User: The target is the immunity repressor from an unclassified Caudoviricetes phage.
Target sequence: MRNDLRTRYRAWISDAARALLEKRRADVLAMLTSCGVDPTDVPLWPEIWRDEEGVHIDRFMRTEDGRIRRDDFGFMVEESVIQPTVIPDWIAYG
Starting nanobody, numbered sequentially: QVQLQESGGGLVQAGGSLRLSCAASGNIFRDYAMGWYRQAPGKEREFVAGIGRRGRTNYADSVKGRFTISRDNAKNTVYLQMNSLKPEDTAVYYCAVIFPLGLPDPAFAAYWGQGTQVTVSS

Structure prediction before any mutation:
């Protein structure tokens, strides 16, 4: 099951903001597809930025049995650098 | 549910410093970016500073070099150190959870705190 927080964000923001957010999420999925990254390895709202090395994006840290690592403070993520061939123009240079 | 509580506001002379705190309740603090916004009377709420879940910071141009955002995940707290304060920094400062795809757009912020007043006298 997906994290309940992903579903609940829709109750907190306007319809227009939700539509833009959904469009941006679709852009990220297309970007991930362009470089073979499994979308389930990426949190719903990743920090993303780009530079000369590529696109930097949050990815889940996982246990050996495939579960997402947690500590006392939430899901654990690490920075990953990917090389997509499709990059949304709204991704900021860092 | 996440609840945010701002503190640390007050009256300060121009050139002075204040440190704002934002204590978060709930079990998801580390999962999100956090940010500070401010609203002066008669103006729209504007972005001040944001910090990503891994600590990457962003600042409004008007506060770069003067303000520093930080987070303490163990204490579920975000801080805004405000130095070299100017009268134009006078506003109610709000803490929020930020959905990172929308930074600095306030439309992607949620769980707003009640705000804390900062007043900078000349």
């Amino acid at each position: 099951m997906r994290n309940d927080l992903r579903t609940r964000y829709r109750a907190w923001i306007s319809d227009a903001a939700r539509a833009l957010l959904e469009k941006r999420r679709a852009d990220v999925l297309a970007m991930l597809t362009s470089c073979g990254v499994d979308p389930t390895d990426v949190p719903l709202w990743p920090e993303i930025w780009r530079d000369e090395e590529g696109v930097h994006i949050d990815r889940f840290m996982r246990t050996e049995d495939g579960r997402i690592r947690r500590d006392d403070f939430g899901f654990m993520v690490e920075e990953s650098v990917i090389q997509p061939t499709v990059i949304p123009d709204w991704i900021a240079y860092g | 549910q996440v609840q945010l509580q701002e503190s640390g506001g007050g009256l300060v002379q121009a050139g002075g410093s204040l440190r704002l705190s934002c204590a978060a309740s709930g079990n998801i603090f580390r999962d999100y970016a956090m940010g500070w916004y401010r609203q002066a009377p008669g103006k729209e709420r504007e972005f001040v500073a944001g910090i990503g879940r891994r600590g990457r910071t962003n600042y409004a141009d008007s506060v770069k070099g003067r303000f520093t955002i930080s987070r303490d995940n163990a204490k579920n707290t975000v801080y805004l150190q405000m130095n070299s304060l100017k009268p134009e920094d006078t506003a109610v400062y709000y803490c929020a959870v930020i959905f990172p795809l929308g930074l600095p757009d306030p439309a992607f912020a949620a769980y707003w705190g009640q705000g804390t007043q900062v007043t900078v006298s000349s």

Model: Structures and outcomes alike are computed rather than measured, so each effect on binding is a prediction from the modelled interface.

User: How does the binder mutant Y32→L + A107→I + F108→L fare against the starting design?

Model: It is predicted to fare better and becomes the baseline. In CDR1, Y32 touches target L5, whereas L32 sits against target Y9 and W45. In CDR3, I107 packs against target A17, which alanine only grazes, and L108 keeps target A17 and L20 but gives up L21. Binder L101 also picks up target I48. A closer hydrophobic fit may explain the gain, though no single mutation can be credited.

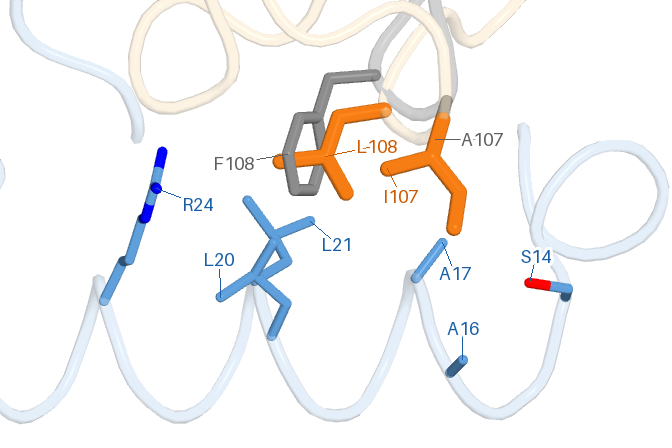
F108→L and A107→I near target A17, L20 and L21, with old side chains gray, new ones orange and target residues blue. The close-ups each come from a single predicted structure, whose polar contacts are dashed; the text goes by what most predictions agree on, which may be fewer bonds.

User: Would L32→I be worth keeping?

Model: No, predicted binding declines. Isoleucine keeps target Y9 but trades W45 for W12, and binder R53 loses its hydrogen bond to the backbone of target F75. Branching nearer the backbone may suit this spot less well.

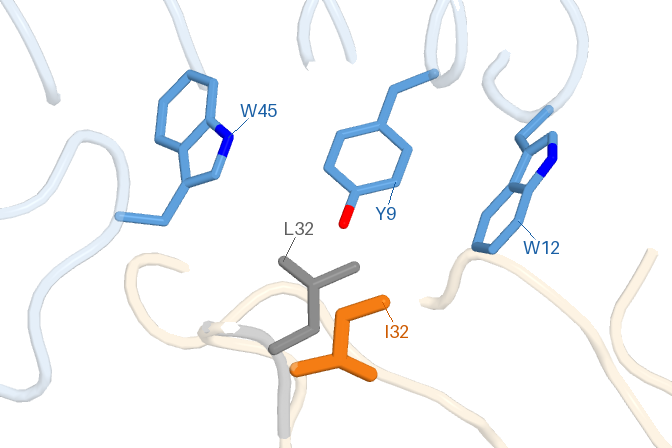
L32→I with target Y9, W12 and W45.

User: Could L32→V + R56→V + A109→M weaken the interaction?

Model: Yes, it is predicted to weaken it greatly, and no reliable pose emerges. The valines shorten L32, which meets target Y9 and W45, and CDR2's R56, which lies against target W49. Methionine adds bulk where A109 just brushes target W12. Any of these could be responsible.

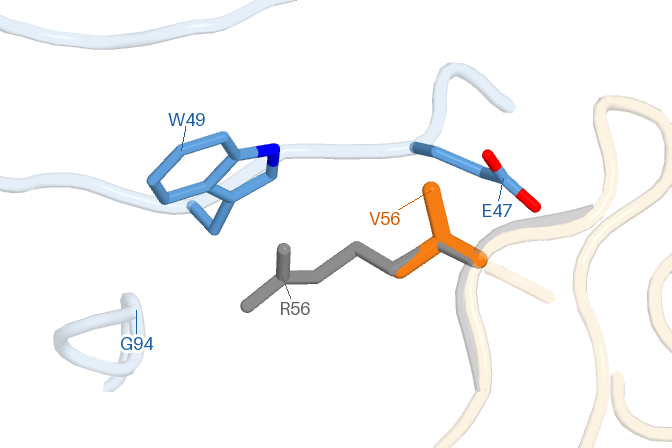
R56→V near target E47 and W49, with the mutant laid onto the baseline pose.

User: Does L108→I lose or gain affinity?

Model: It loses predicted affinity. The side chain keeps target A17 but shifts from L20 to L21, while binder R53 adds packing against target E47. The isomers are equally hydrophobic, so shape probably matters against this helix.

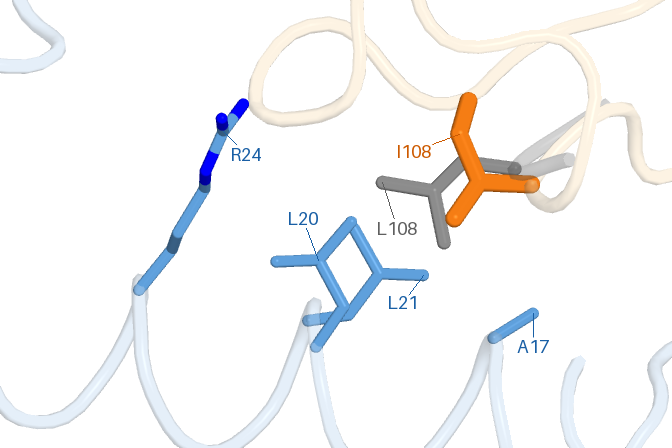
L108→I with target A17, L20 and L21.

User: Is my colleague right that R54→Q + P100→V + I107→T binds more poorly than the baseline?

Model: Yes, far more poorly in the prediction, with no dependable pose. Glutamine cannot replace the salt bridges from CDR2's R54 to target D58 and E79. Valine removes the proline ring resting on target W45 and E47, and threonine puts a hydroxyl beside target A17. Losing the charge is a plausible cause, but it is not isolated.

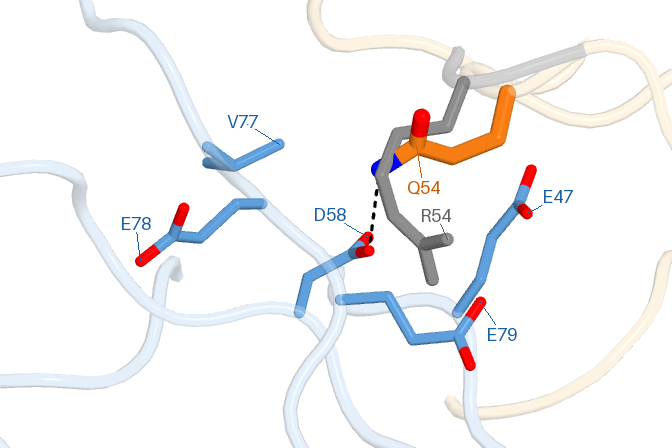
R54→Q with target D58, V77, E78 and E79.

User: How does F29→I + L32→W + R53→Y stack up?

Model: Roughly level in predicted binding, so the baseline stays. Neither residue at CDR1 position 29 touches the target steadily. W32 meets target L5 and R6 instead of Y9 and W45. CDR2's R53 has backbone hydrogen bonds with target E47 and F75 and packs against V77, whereas Y53 only grazes E47. Binder R54 also loses target E78. Gains and losses may be cancelling.

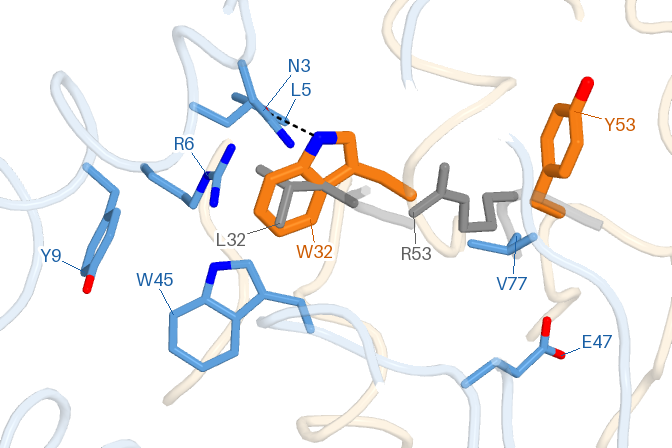
R53→Y and L32→W with target L5, R6, Y9, W45, E47 and V77.

User: How does G102→E fare?

Model: Far worse in the prediction, and the binder cannot be placed with confidence. G102 in CDR3 hardly touches target R24, so lost contacts don't explain this. Glutamate might seem a good partner for that arginine, but the loop may need glycine's small size or backbone freedom.

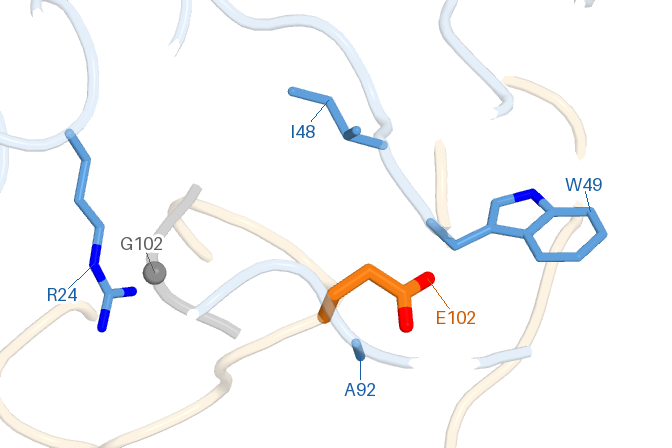
G102→E near target R24, I48 and W49, with the mutant laid onto the baseline pose.

User: Is R30→I worth adopting?

Model: Not especially, as predicted binding barely changes. This CDR1 residue loses its salt bridge to target D71 but still packs against F73, and binder F29 gains contact with target W12. The salt bridge appears dispensable.

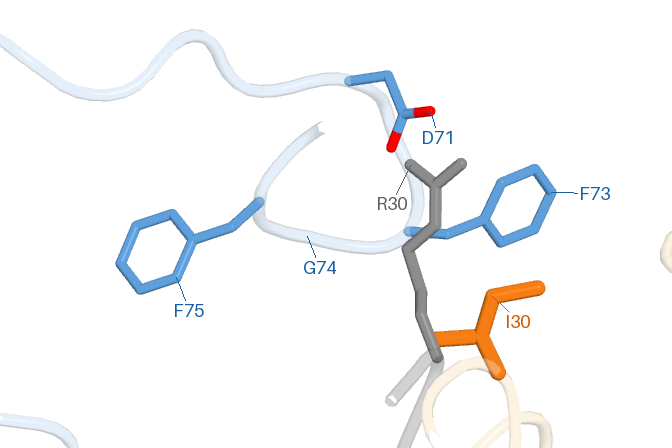
R30→I with target D71 and F73.

User: Could F29→L weaken the interaction?

Model: Unlikely; it is expected to stay similar. Neither side chain makes a lasting target contact, which probably explains the tolerance. The baseline keeps F29.

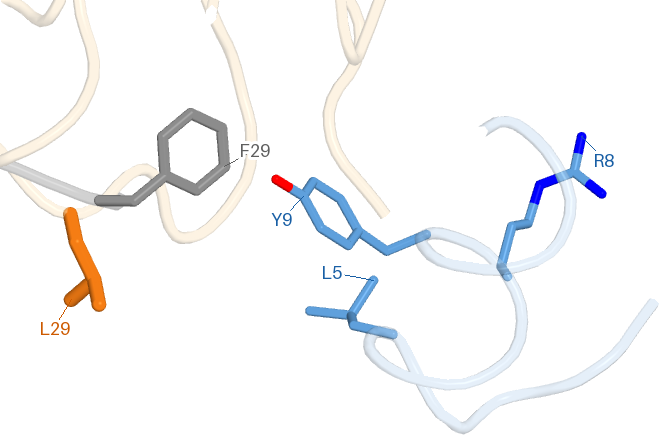
F29→L near target L5, R8 and Y9.

User: Does R53→Y alone lose or gain affinity?

Model: It loses computed affinity. The backbone hydrogen bond with target E47 survives, but the bond to F75 and the packing against V77 disappear. New contacts from binder F29 to target R8 and binder L101 to target P46 don't make up for it. Arginine's reach and hydrogen-bond donors seem useful here, and the accompanying mutations may mask this cost in the earlier Y53 mutant.

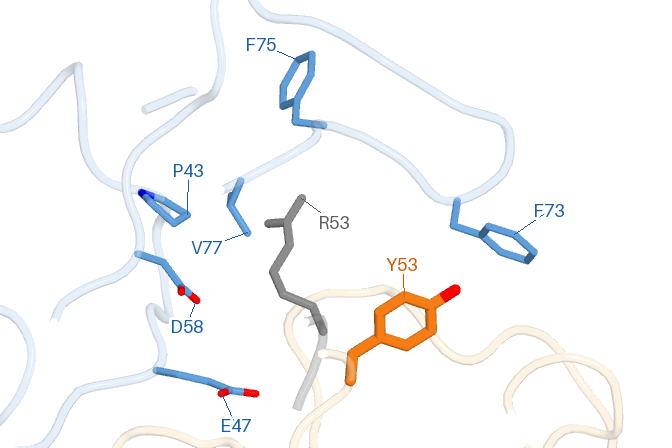
R53→Y with target E47, F75 and V77.

User: Is it true that R53→K + R54→K + G102→L binds more poorly?

Model: Yes, predicted binding is much poorer, with no trustworthy pose. Lysines keep the charge but lack arginine's broad hydrogen-bonding group, which may matter at target F75, D58 and E79. However, leucine also replaces the glycine near target R24, a position already sensitive to glutamate, so the lysines may not be the cause.

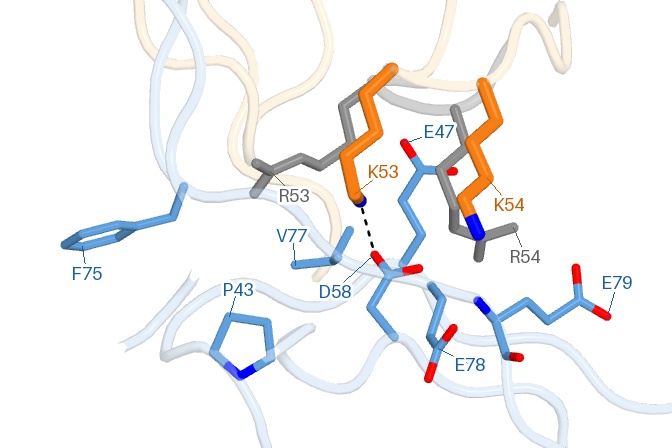
R54→K and R53→K with target E47, D58, F75, V77 and E79.

User: Where does G52→N + R56→V + L108→Q stand against the baseline?

Model: Far behind in the prediction, without a convincing pose. Asparagine adds a side chain where CDR2's G52 makes a backbone hydrogen bond with target E47. Valine shortens the residue lying against target W49, and glutamine brings a polar amide to the nonpolar patch at target A17 and L20. Their effects cannot be separated.

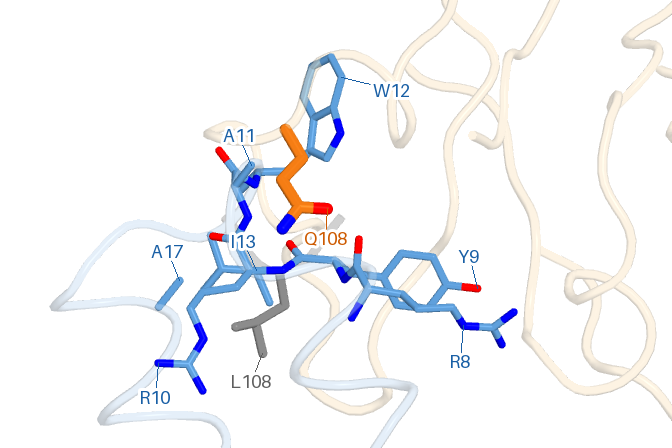
L108→Q near target Y9, W12, I13 and A17, with the mutant laid onto the baseline pose.

User: How does G52→N + R56→W + L101→K fare?

Model: It is predicted to fare far worse, and its placement is uncertain. CDR3's L101 nestles among target L21, R24, R25, W45, I48 and W90, with a backbone hydrogen bond to R24. Lysine would put positive charge among nonpolar groups and arginines. Crowding by N52 near target E47, or W56 near target W49, could also contribute.

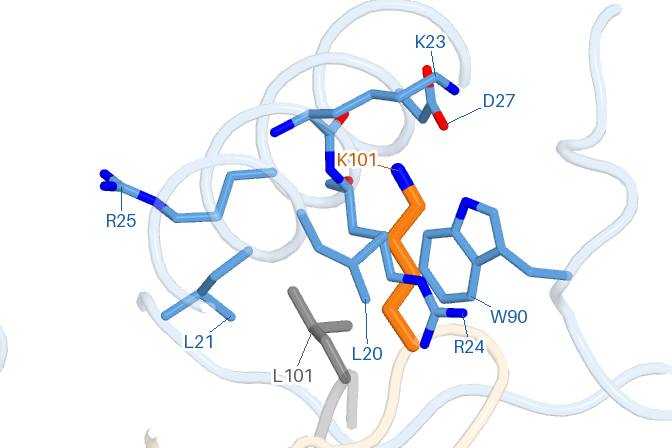
L101→K near target L21, R24, R25 and W90, with the mutant laid onto the baseline pose.

User: Would I98→V + F99→T + Y111→R be worth keeping?

Model: Yes, predicted binding improves greatly, and this becomes the baseline. All three lie in CDR3. V98 grazes target Y9, where isoleucine has no stable contact. T99 keeps target Y9 and W45 but gives up I13 and L21, and R111 lies against target W12 as tyrosine does.

Elsewhere, binder L32 gains target L5, V97 gains target W12 and L101 gains target P46, while binder R54 loses target E78. Smaller side chains may let the loop settle closer, and arginine can pair favorably with a tryptophan ring, but neither idea is tested alone.

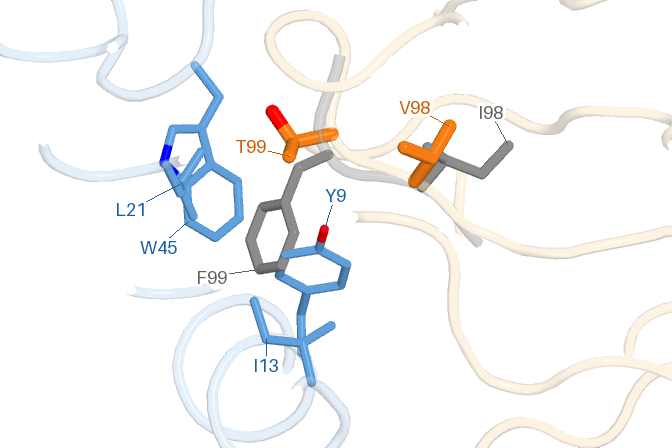
F99→T and I98→V with target Y9, I13, L21 and W45.

User: Could P104→R weaken the interaction?

Model: Unlikely; it is predicted to strengthen it greatly and is carried into the baseline. The proline has no steady target contact, and arginine only brushes target A92, too little to explain the gain. However, binder T99 gains a backbone hydrogen bond with target Y9, binder P100 packs against target W45, and binder N27 reaches target F73. Replacing the rigid proline may let CDR3 seat better.

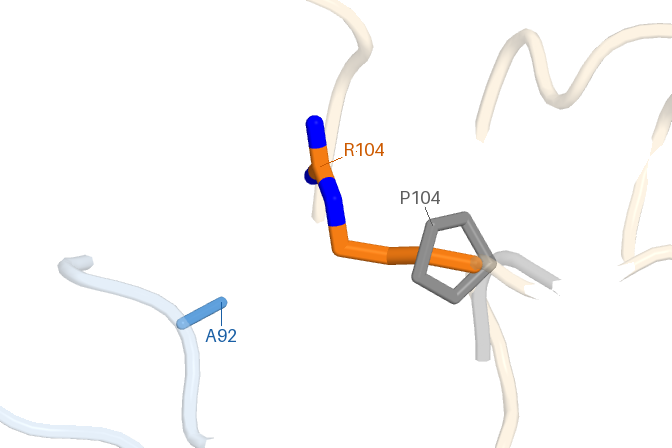
P104→R beside target A92.

User: Does R53→V + R104→V + R111→P lose or gain affinity?

Model: It loses a great deal of predicted affinity, and no clear pose remains. Valine at 53 cannot supply arginine's side-chain hydrogen bond to target F75, V104 replaces the arginine near target A92, and proline constrains the backbone beside target W12. Each could contribute.

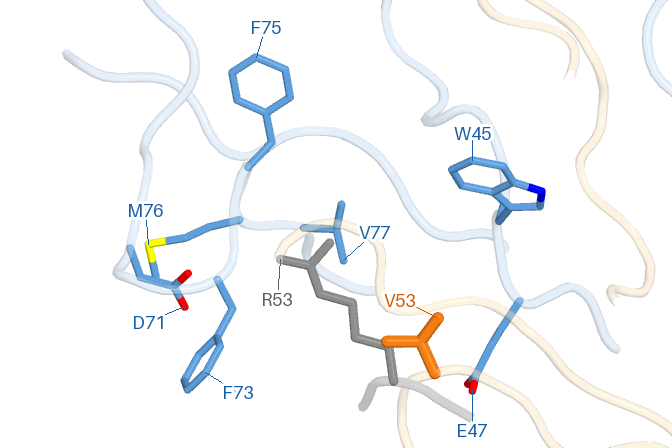
R53→V with target E47, F75 and V77.

User: My colleague thinks L101→E binds more poorly. Is that so?

Model: Yes, the predicted loss is large. Glutamate keeps the backbone hydrogen bond with target R24 and still touches W45 and W90, but loses L21, R25 and P46. Binder R53 and T99 lose their hydrogen bonds with target F75 and Y9, respectively. Salt bridges gained from binder R30 to target D71 and binder R53 to target D58 don't compensate. Partly burying a charge in this largely hydrophobic pocket is probably costly, despite the nearby arginines.

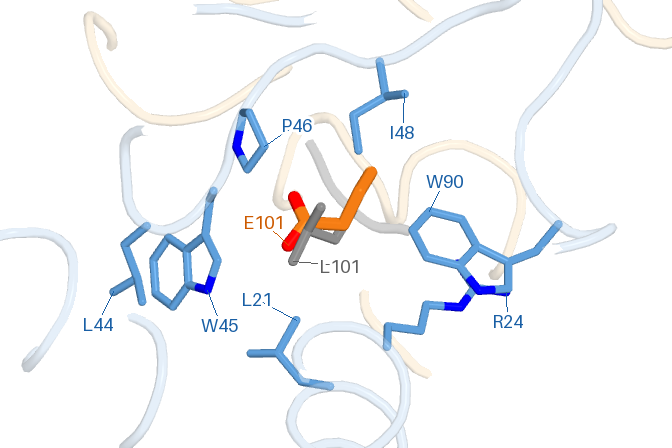
L101→E with target L21, R24, W45, P46 and W90.

User: How does I28→A + R53→H + L101→F stack up?

Model: Far behind in predicted binding. CDR1 position 28 skims target L5 either way. F101 keeps most of leucine's pocket contacts, but H53 only grazes target E47 and D58, losing arginine's hydrogen bonds and its packing against V77. Binder R54 loses its salt bridge to target E79, and binder N27 loses target F73. The disruption in CDR2 may matter most, though phenylalanine's extra bulk cannot be ruled out.

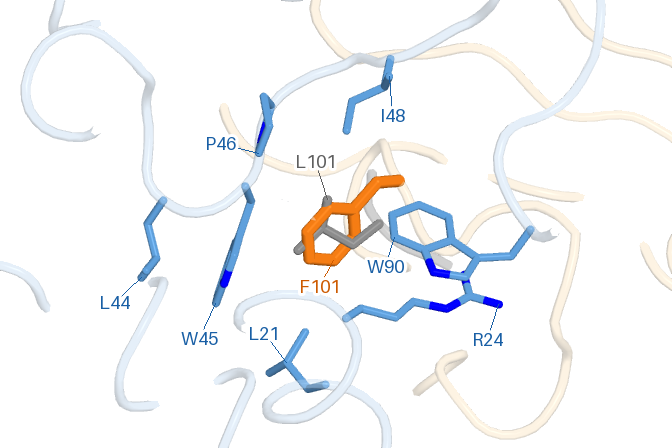
L101→F with target L21, R24, W45, P46 and W90.

User: Which design is best overall, and what does this target want from a binder?

Model: The best carries Y32→L + I98→V + F99→T + P104→R + A107→I + F108→L + Y111→R. It is predicted to bind far better than the start, with a confidently modelled interface.
Its sequence: QVQLQESGGGLVQAGGSLRLSCAASGNIFRDLAMGWYRQAPGKEREFVAGIGRRGRTNYADSVKGRFTISRDNAKNTVYLQMNSLKPEDTAVYYCAVVTPLGLRDPILAARWGQGTQVTVSS

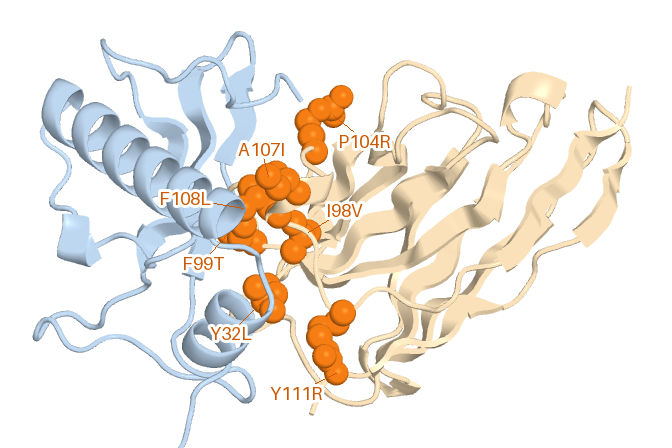
The whole final complex, with the target pale blue, the binder pale orange and side chains that differ from the start as orange spheres.

The predictions favor a hydrophobic core of contacts: binder L101 in the pocket of target L21, W45 and W90, binder I107 and L108 on the target's A17 helix, and binder L32 against target L5, Y9 and W45. Leucine beats isoleucine at both 32 and 108.

Around that core, they favor binder R53 reaching the backbone of target F75, and binder R54 pairing with target D58 and E79, although R54 is only changed in combination. In CDR3, they favor glycine at 102, arginine over proline at 104, and V98, T99 and R111 as a set. Binder positions 29 and 30 tolerate the aliphatic replacements tried.

The clearest changes to avoid, on these predictions, are glutamate at binder 101 or 102 and the loss of arginine at binder 53.